# Mutating a minibinder against a chemokine interleukin-8-like domain-containing protein from Oryzias

Target sequence: MGLAKKDGALLLAVVAAVCIQLYQAQHVVGRCRCYEEVRLMAIKRNITDFQVKEKSAACSKIQLIVTFMEANSTAVERCVKPQGYKAKQLLKCWEGINKNESRKMECINH

Starting binder: QHHWLEYLRRYGRSDSRARRYARSLIERARRDPRYRRMLKRNADDPDVVGIIDNADDYDSPDDVVLDIPDYIEKKAQ

Co-folded model of the target and the binder:
Amino acid sequence: MGLAKKDGALLLAVVAAVCIQLYQAQHVVGRCRCYEEVRLMAIKRNITDFQVKEKSAACSKIQLIVTFMEANSTAVERCVKPQGYKAKQLLKCWEGINKNESRKMECINH
Amino acid sequence: QHHWLEYLRRYGRSDSRARRYARSLIERARRDPRYRRMLKRNADDPDVVGIIDNADDYDSPDDVVLDIPDYIEKKAQ
């Protein structure tokens, strides 16, 4: 009952801890909002807003989400690749205004 | 030489040969600084120059050659 039972319980505890960690890692990755990303320049309409979501426990990658108006006056949000010259200009501008939401239009109206 | 941008602008989205050609020019520009200076001079546009200079930042070589004509089209609006 003693050592053999303790070895089995320890093994089960280790397996359970590994499974919980793997589940939590999958859960964090599965909470990213952006799965499909387009090039910023593929968006033909002028963007009216953007959001930068930093890496977090919920999502291990930076996410850049832009907003524009469709022809039917519907606001559309689209995930864009953070790579590329124009996307980097937008991200640099965002950091240059110290992530100040009230100055966000300075980065859009270039 | 000034025709490469027009070829890419007109056919870059619809013709894989135009994209392959543009990719070859950009790859050559990465290896050869004299060629890169000529290519940038022919573009004569600070943002097209910026795209060329940052070609390594893109996920895919095709993204570079699609961004250039998309930028030119959007700027003309």

All structures here are predicted, and the binding outcomes are computed from them rather than measured.

## Aspartates of helices 4 and 5

The first step, D63W, replaces a binder aspartate in helix 5 that lies against target Arg39 and forms a salt bridge with Lys81. Benchmarked against the starting design, the variant ranks far lower for predicted binding. It cannot be placed reliably on the target, probably because a bulky, neutral ring suits this basic site poorly.

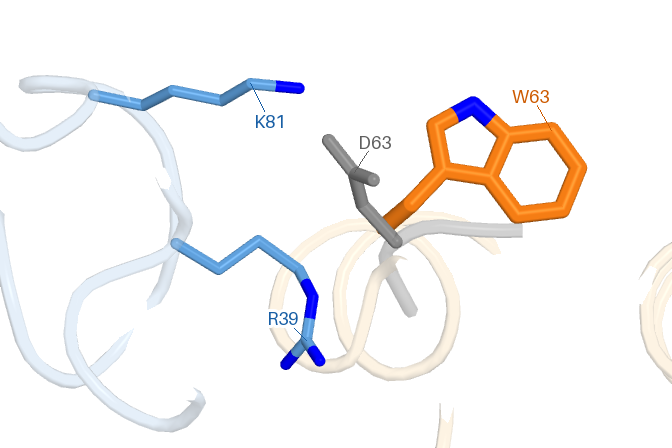
D63W overlaid on the earlier pose, with the old side chain gray, the new one orange, and target Arg39 and Lys81 blue. Here and below, any dashes link polar atoms that lie close in one sampled model; the discussion ignores those that don't recur across predictions.

D57N neutralizes a helix 4 residue that contacts target Gln83 and Lys88 and hydrogen-bonds to the Gly84 backbone. Once it is in the sequence, affinity is expected to fall. Asn57 only grazes target Tyr85, Lys88 and Gln89, and the pose shifts, moving binder Asp47 toward target Arg39 and Lys44. The charge may help orient the binder.

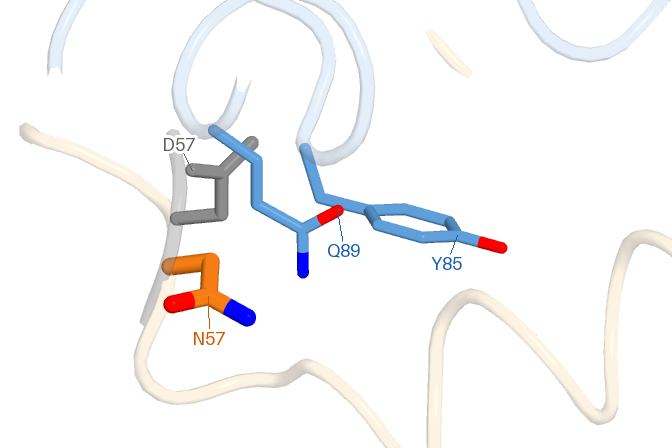
D57N in the new pose, with target Tyr85 and Gln89.

D57Q/D67Y/D70L removes the same aspartate and two in helix 5, which both touch target Met41 and pair with Arg39; binder Asp70 also pairs with target Lys44. The prediction is a large loss in affinity. No dependable pose emerges, plausibly because three negative charges disappear together.

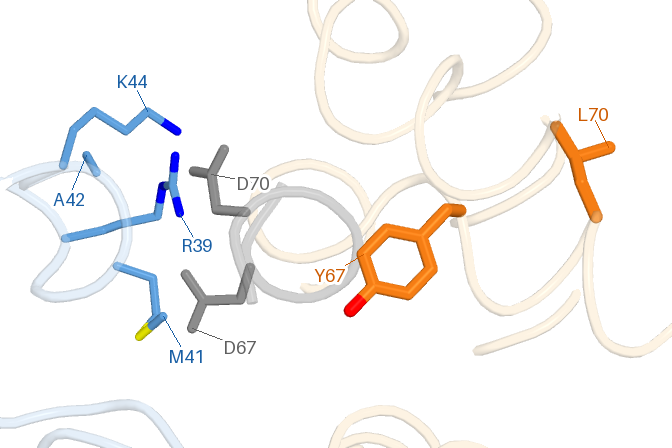
D67Y and D70L on the earlier pose, with target Arg39, Met41, Ala42 and Lys44.

## Helix 5 beside target Arg39 and Met41

L66F enlarges a binder leucine that rests on target Arg39. Against the running best, still the starting design, it ranks about equally for predicted binding. Phe66 meets target Lys81 and Gln83 in a different pose, with no apparent benefit.

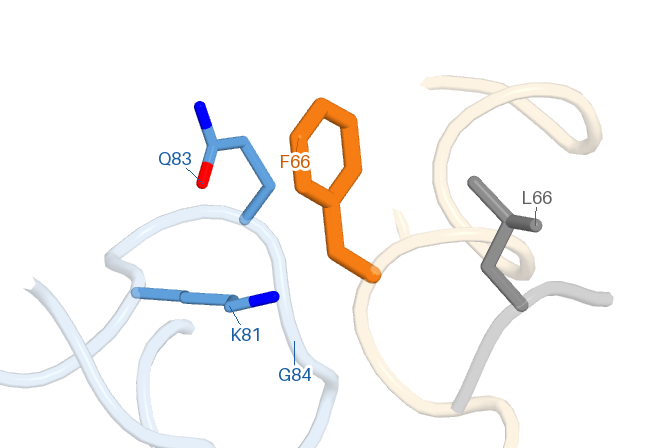
L66F in the new pose, with target Lys81, Gln83 and Gly84.

Y71M replaces a binder ring that contacts target Met41 and Lys86. With this mutation, modelled affinity is higher, and it is carried forward. Met71 keeps both contacts and adds target Tyr85, suggesting that a flexible hydrophobic chain fits better, although binder Asp47 loses its salt bridge to target Lys86.

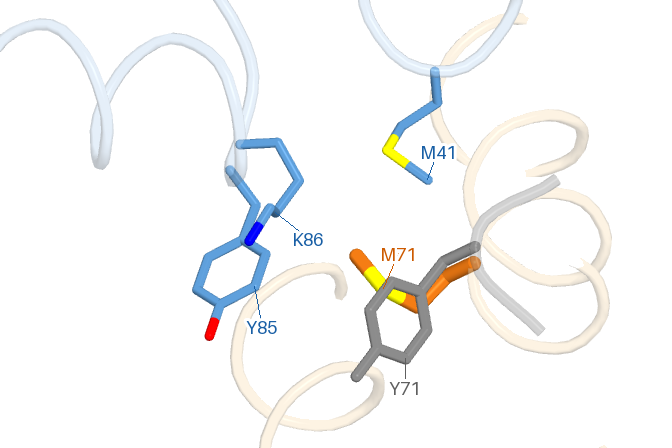
Y71M with target Met41, Tyr85 and Lys86.

L66E puts an acid in place of the leucine beside target Arg39. The computed result is a gain in affinity, and the mutation joins the running best. Glu66 preserves the packing and adds a salt bridge to that arginine, a likely advantage over both leucine and phenylalanine.

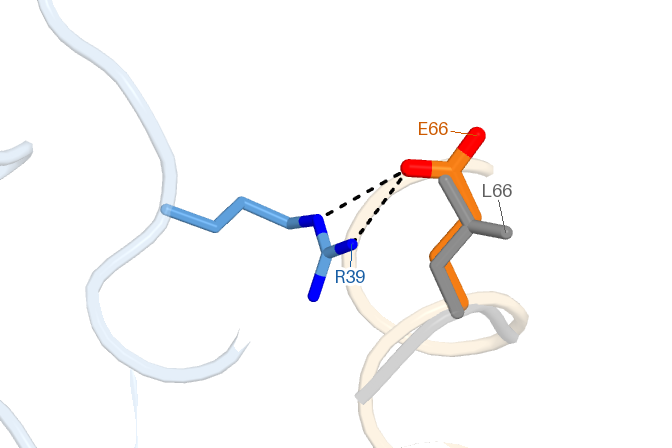
L66E with target Arg39.

## The loops and flanking helices

D15S/N54M/K74D changes a loop aspartate without a lasting contact, a helix 4 asparagine that brushes target Tyr85, and a helix 5 lysine lying on target Met41. Compared with the running best, the variant ranks far lower for predicted binding. Its placement is uncertain, so contacts cannot identify the cause.

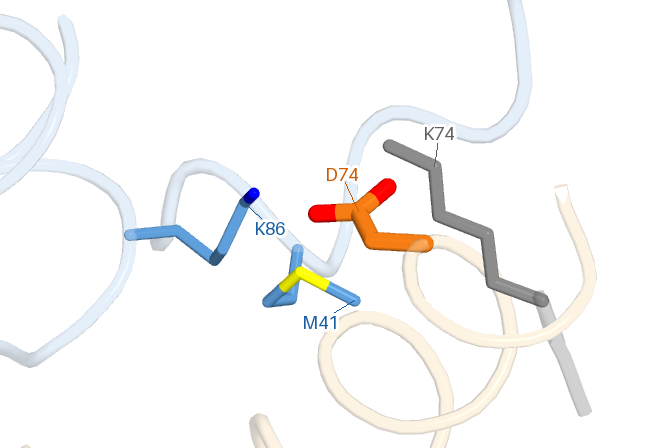
K74D on the earlier pose, with target Met41 and Lys86.

Y58H alters a binder loop residue that covers target Gly84 and hydrogen-bonds to the Tyr85 backbone. With histidine here, affinity is expected to be far lower. No reliable complex is predicted; the smaller ring probably cannot reproduce tyrosine's packing and reach.

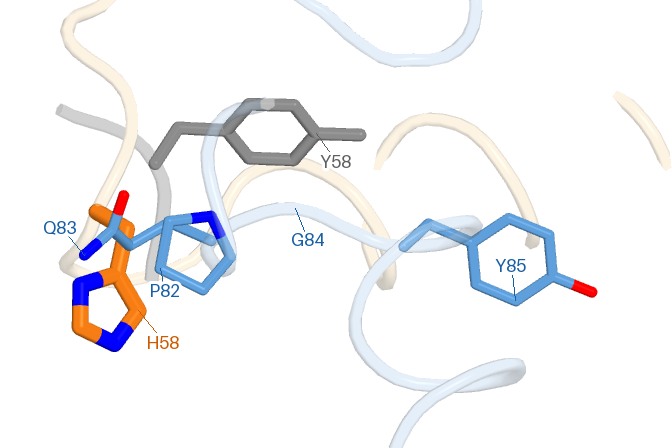
Y58H on the earlier pose, with target Pro82, Gln83, Gly84 and Tyr85.

## Along helix 5

M71Y restores tyrosine where the binder's methionine touches target Met41, Tyr85 and Lys86. The prediction is a loss in affinity, so Met71 stays. The Tyr85 contact disappears, supporting the idea that it underlies methionine's advantage.

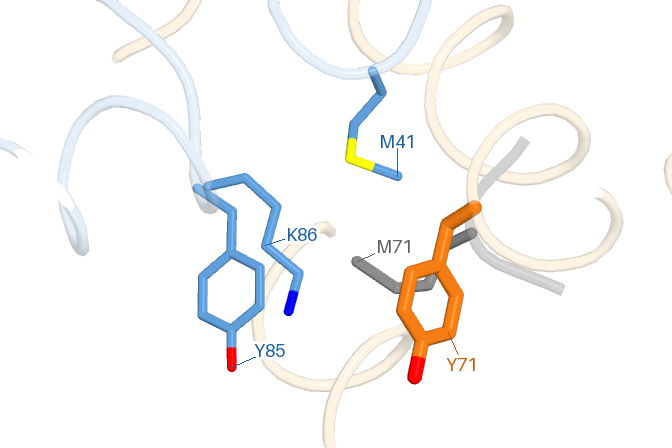
M71Y with target Met41, Tyr85 and Lys86.

K74D, now alone, reverses the charge of the binder residue lying on target Met41. It ranks about level with the running best for predicted binding and is not kept. Asp74 trades that packing for a salt bridge with target Lys44, apparently an even exchange.

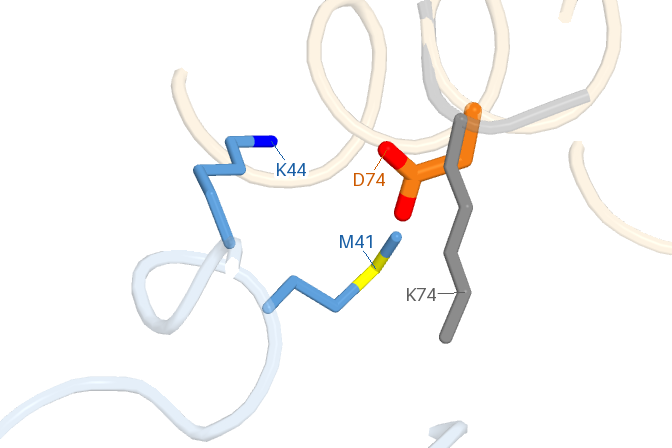
K74D with target Met41 and Lys44.

D63E lengthens the binder acid that touches target Arg39 and pairs with Lys81. With glutamate in place, modelled affinity is essentially unchanged, and Asp63 stays. Both interactions survive, suggesting that charge matters more here than length.

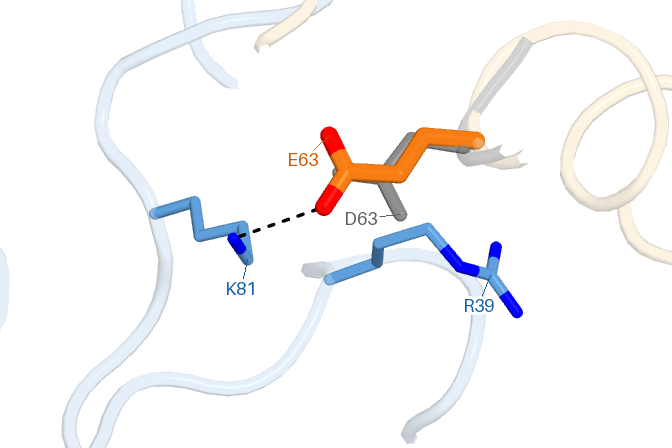
D63E with target Arg39 and Lys81.

## Around target Tyr85 and the basic loops

N54M/P69F/K74D changes binder Asn54, which grazes target Tyr85, together with two helix 5 residues: Pro69, without a persistent contact, and Lys74, on target Met41. The computed outcome is a gain in affinity, and all three are carried forward. Met54 settles against target Gly84, Tyr85 and Lys88, Asp74 pairs with target Lys44, and Phe69 finds no lasting partner.

The added packing plausibly helps, since K74D alone was neutral, but neither N54M nor P69F is isolated. Contacts do not explain why N54M/K74D fares so differently alongside D15S.

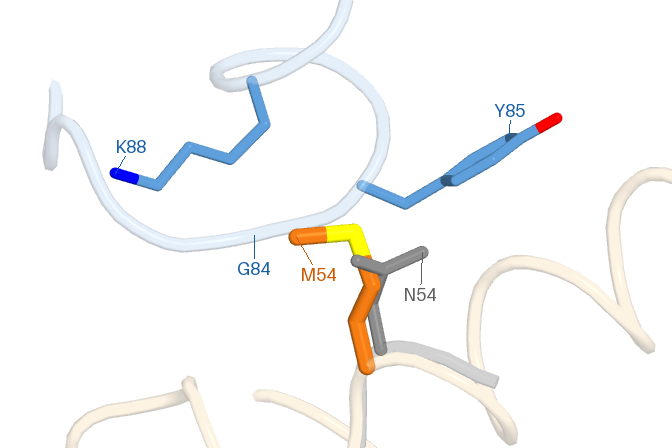
N54M with target Gly84, Tyr85 and Lys88.

D63K reverses the binder charge that sits against target Arg39 and pairs with Lys81. Benchmarked against the running best, it ranks far lower for predicted binding. Lys63 merely skims target Gln83, and binder Glu66 loses target Arg39. Repulsion is a likely cause, and the tryptophan and glutamate results also point to a need for an acid.

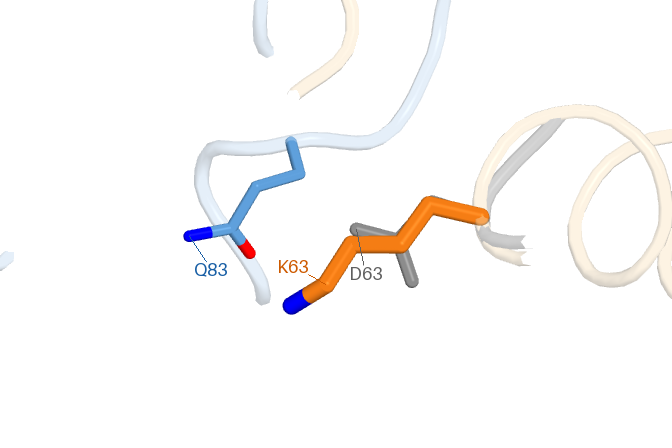
D63K in the new pose, with target Gln83.

D47W/G50A/E66D alters two helix 4 residues facing target Tyr85: Asp47 lies against it and hydrogen-bonds to it, while Gly50 hardly reaches it. It also shortens Glu66, which now touches target Arg39 without a salt bridge. Once these mutations are in, expected affinity is lower. Trp47 and Ala50 both contact target Tyr85 and Asp66 pairs with target Arg39, but the hydrogen bond is gone and binder Met71 loses the tyrosine. Those losses may outweigh the gains.

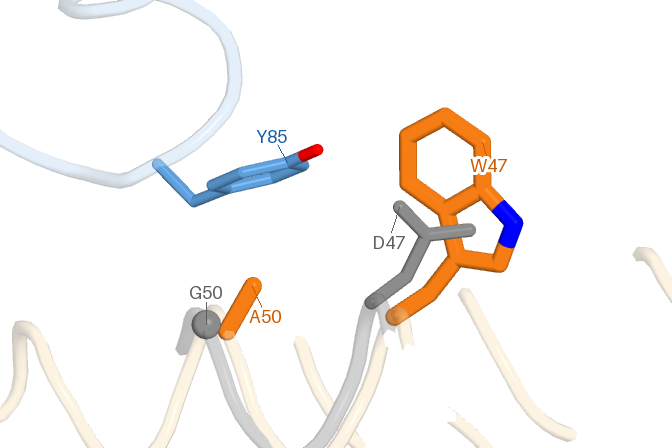
D47W and G50A with target Tyr85.

I51T/E66R/D70L replaces the helix 4 isoleucine on target Tyr85, the glutamate on target Arg39, and the aspartate that bridges target Arg39 and Lys44 beside Met41. The prediction is a large loss in affinity. Thr51 scarcely reaches the tyrosine, Arg66 brings like charge near target Arg39, and Leu70 keeps only target Met41. Binder Asp63 also loses target Lys81. Poorer charge matching and packing probably both contribute.

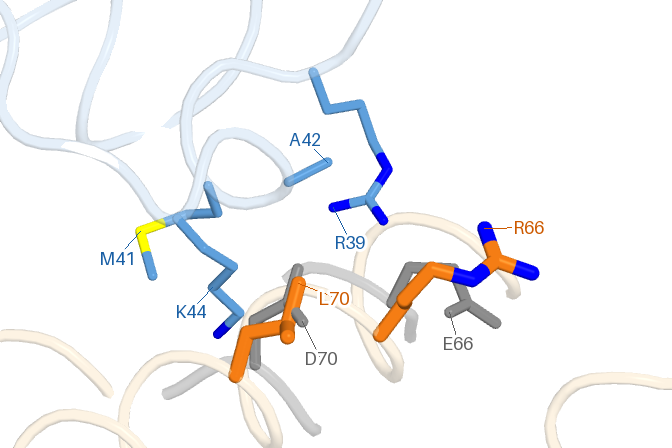
E66R and D70L with target Arg39, Met41, Ala42 and Lys44.

## Acids at the edge and centre

D57L makes a helix 4 position hydrophobic where the aspartate now only brushes target Gln83. The variant ranks below the running best for predicted binding. Leu57 makes the same faint contact, so the contacts leave the drop unexplained.

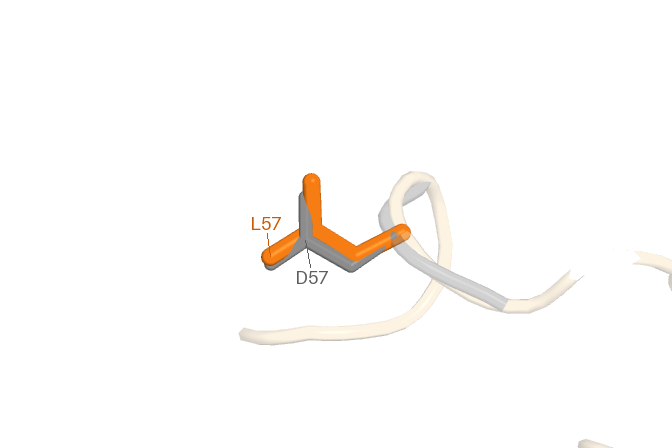
D57L, with no target residue close enough to draw.

E66D, on its own, shortens the binder acid resting on target Arg39. With this mutation, modelled affinity is about the same, and Glu66 stays. Asp66 touches and pairs with the arginine, so either acid seems adequate. The loss with D47W/G50A/E66D therefore probably arises in helix 4.

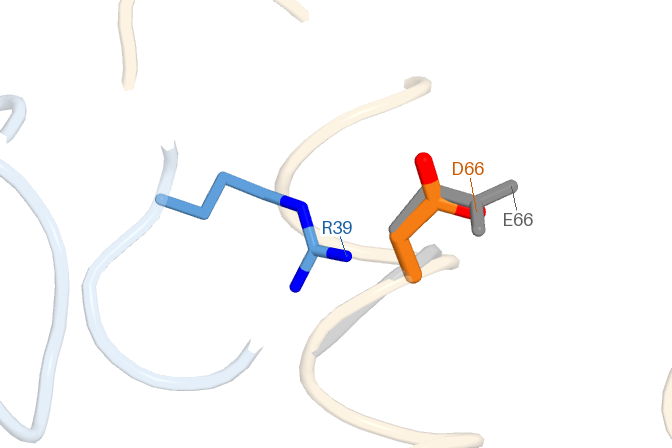
E66D with target Arg39.

D67E extends a helix 5 acid that pairs with target Arg39 and touches Met41. The computed result is a loss in affinity. Glu67 retains target Met41 and reaches Tyr85, hydrogen-bonding to the Tyr85 and Lys86 backbone, but gives up Arg39. Binder Asp74 also loses target Lys44, and the two salt bridges were probably worth more than the new bonds.

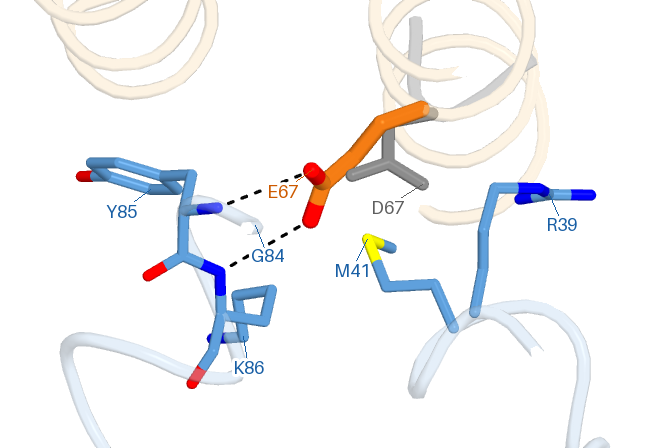
D67E with target Arg39, Met41, Gly84, Tyr85 and Lys86.

## The whole interface

The overall best design carries N54M/L66E/P69F/Y71M/K74D. It ranks far above the start for predicted binding, and its interface is modelled with confidence.

Final binder: QHHWLEYLRRYGRSDSRARRYARSLIERARRDPRYRRMLKRNADDPDVVGIIDMADDYDSPDDVVEDIFDMIEDKAQ

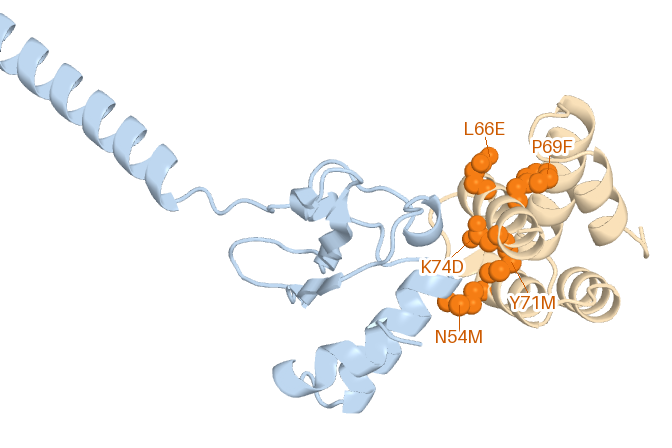
The final complex, with the target pale blue, the binder pale orange, and side chains that differ from the start as orange spheres.

The predictions favor an acidic face on binder helix 5: Asp63 pairs with target Lys81, Asp67 with target Arg39, and Asp70 with target Arg39 and Lys44. Either acid serves at positions 63 and 66, whereas 67 prefers the shorter aspartate. Asp74 also pairs with target Lys44 but brings no predicted gain alone.

They also favor close packing around target Gly84 and Tyr85, supplied by binder Ile51, Met54 and a flexible Met71, with hydrogen bonds from Asp47 and Tyr58. They argue against a neutral residue at binder position 57, histidine at 58, tryptophan or lysine at 63, tyrosine at 71, and combinations that strip acids from the face opposite the target's basic loops.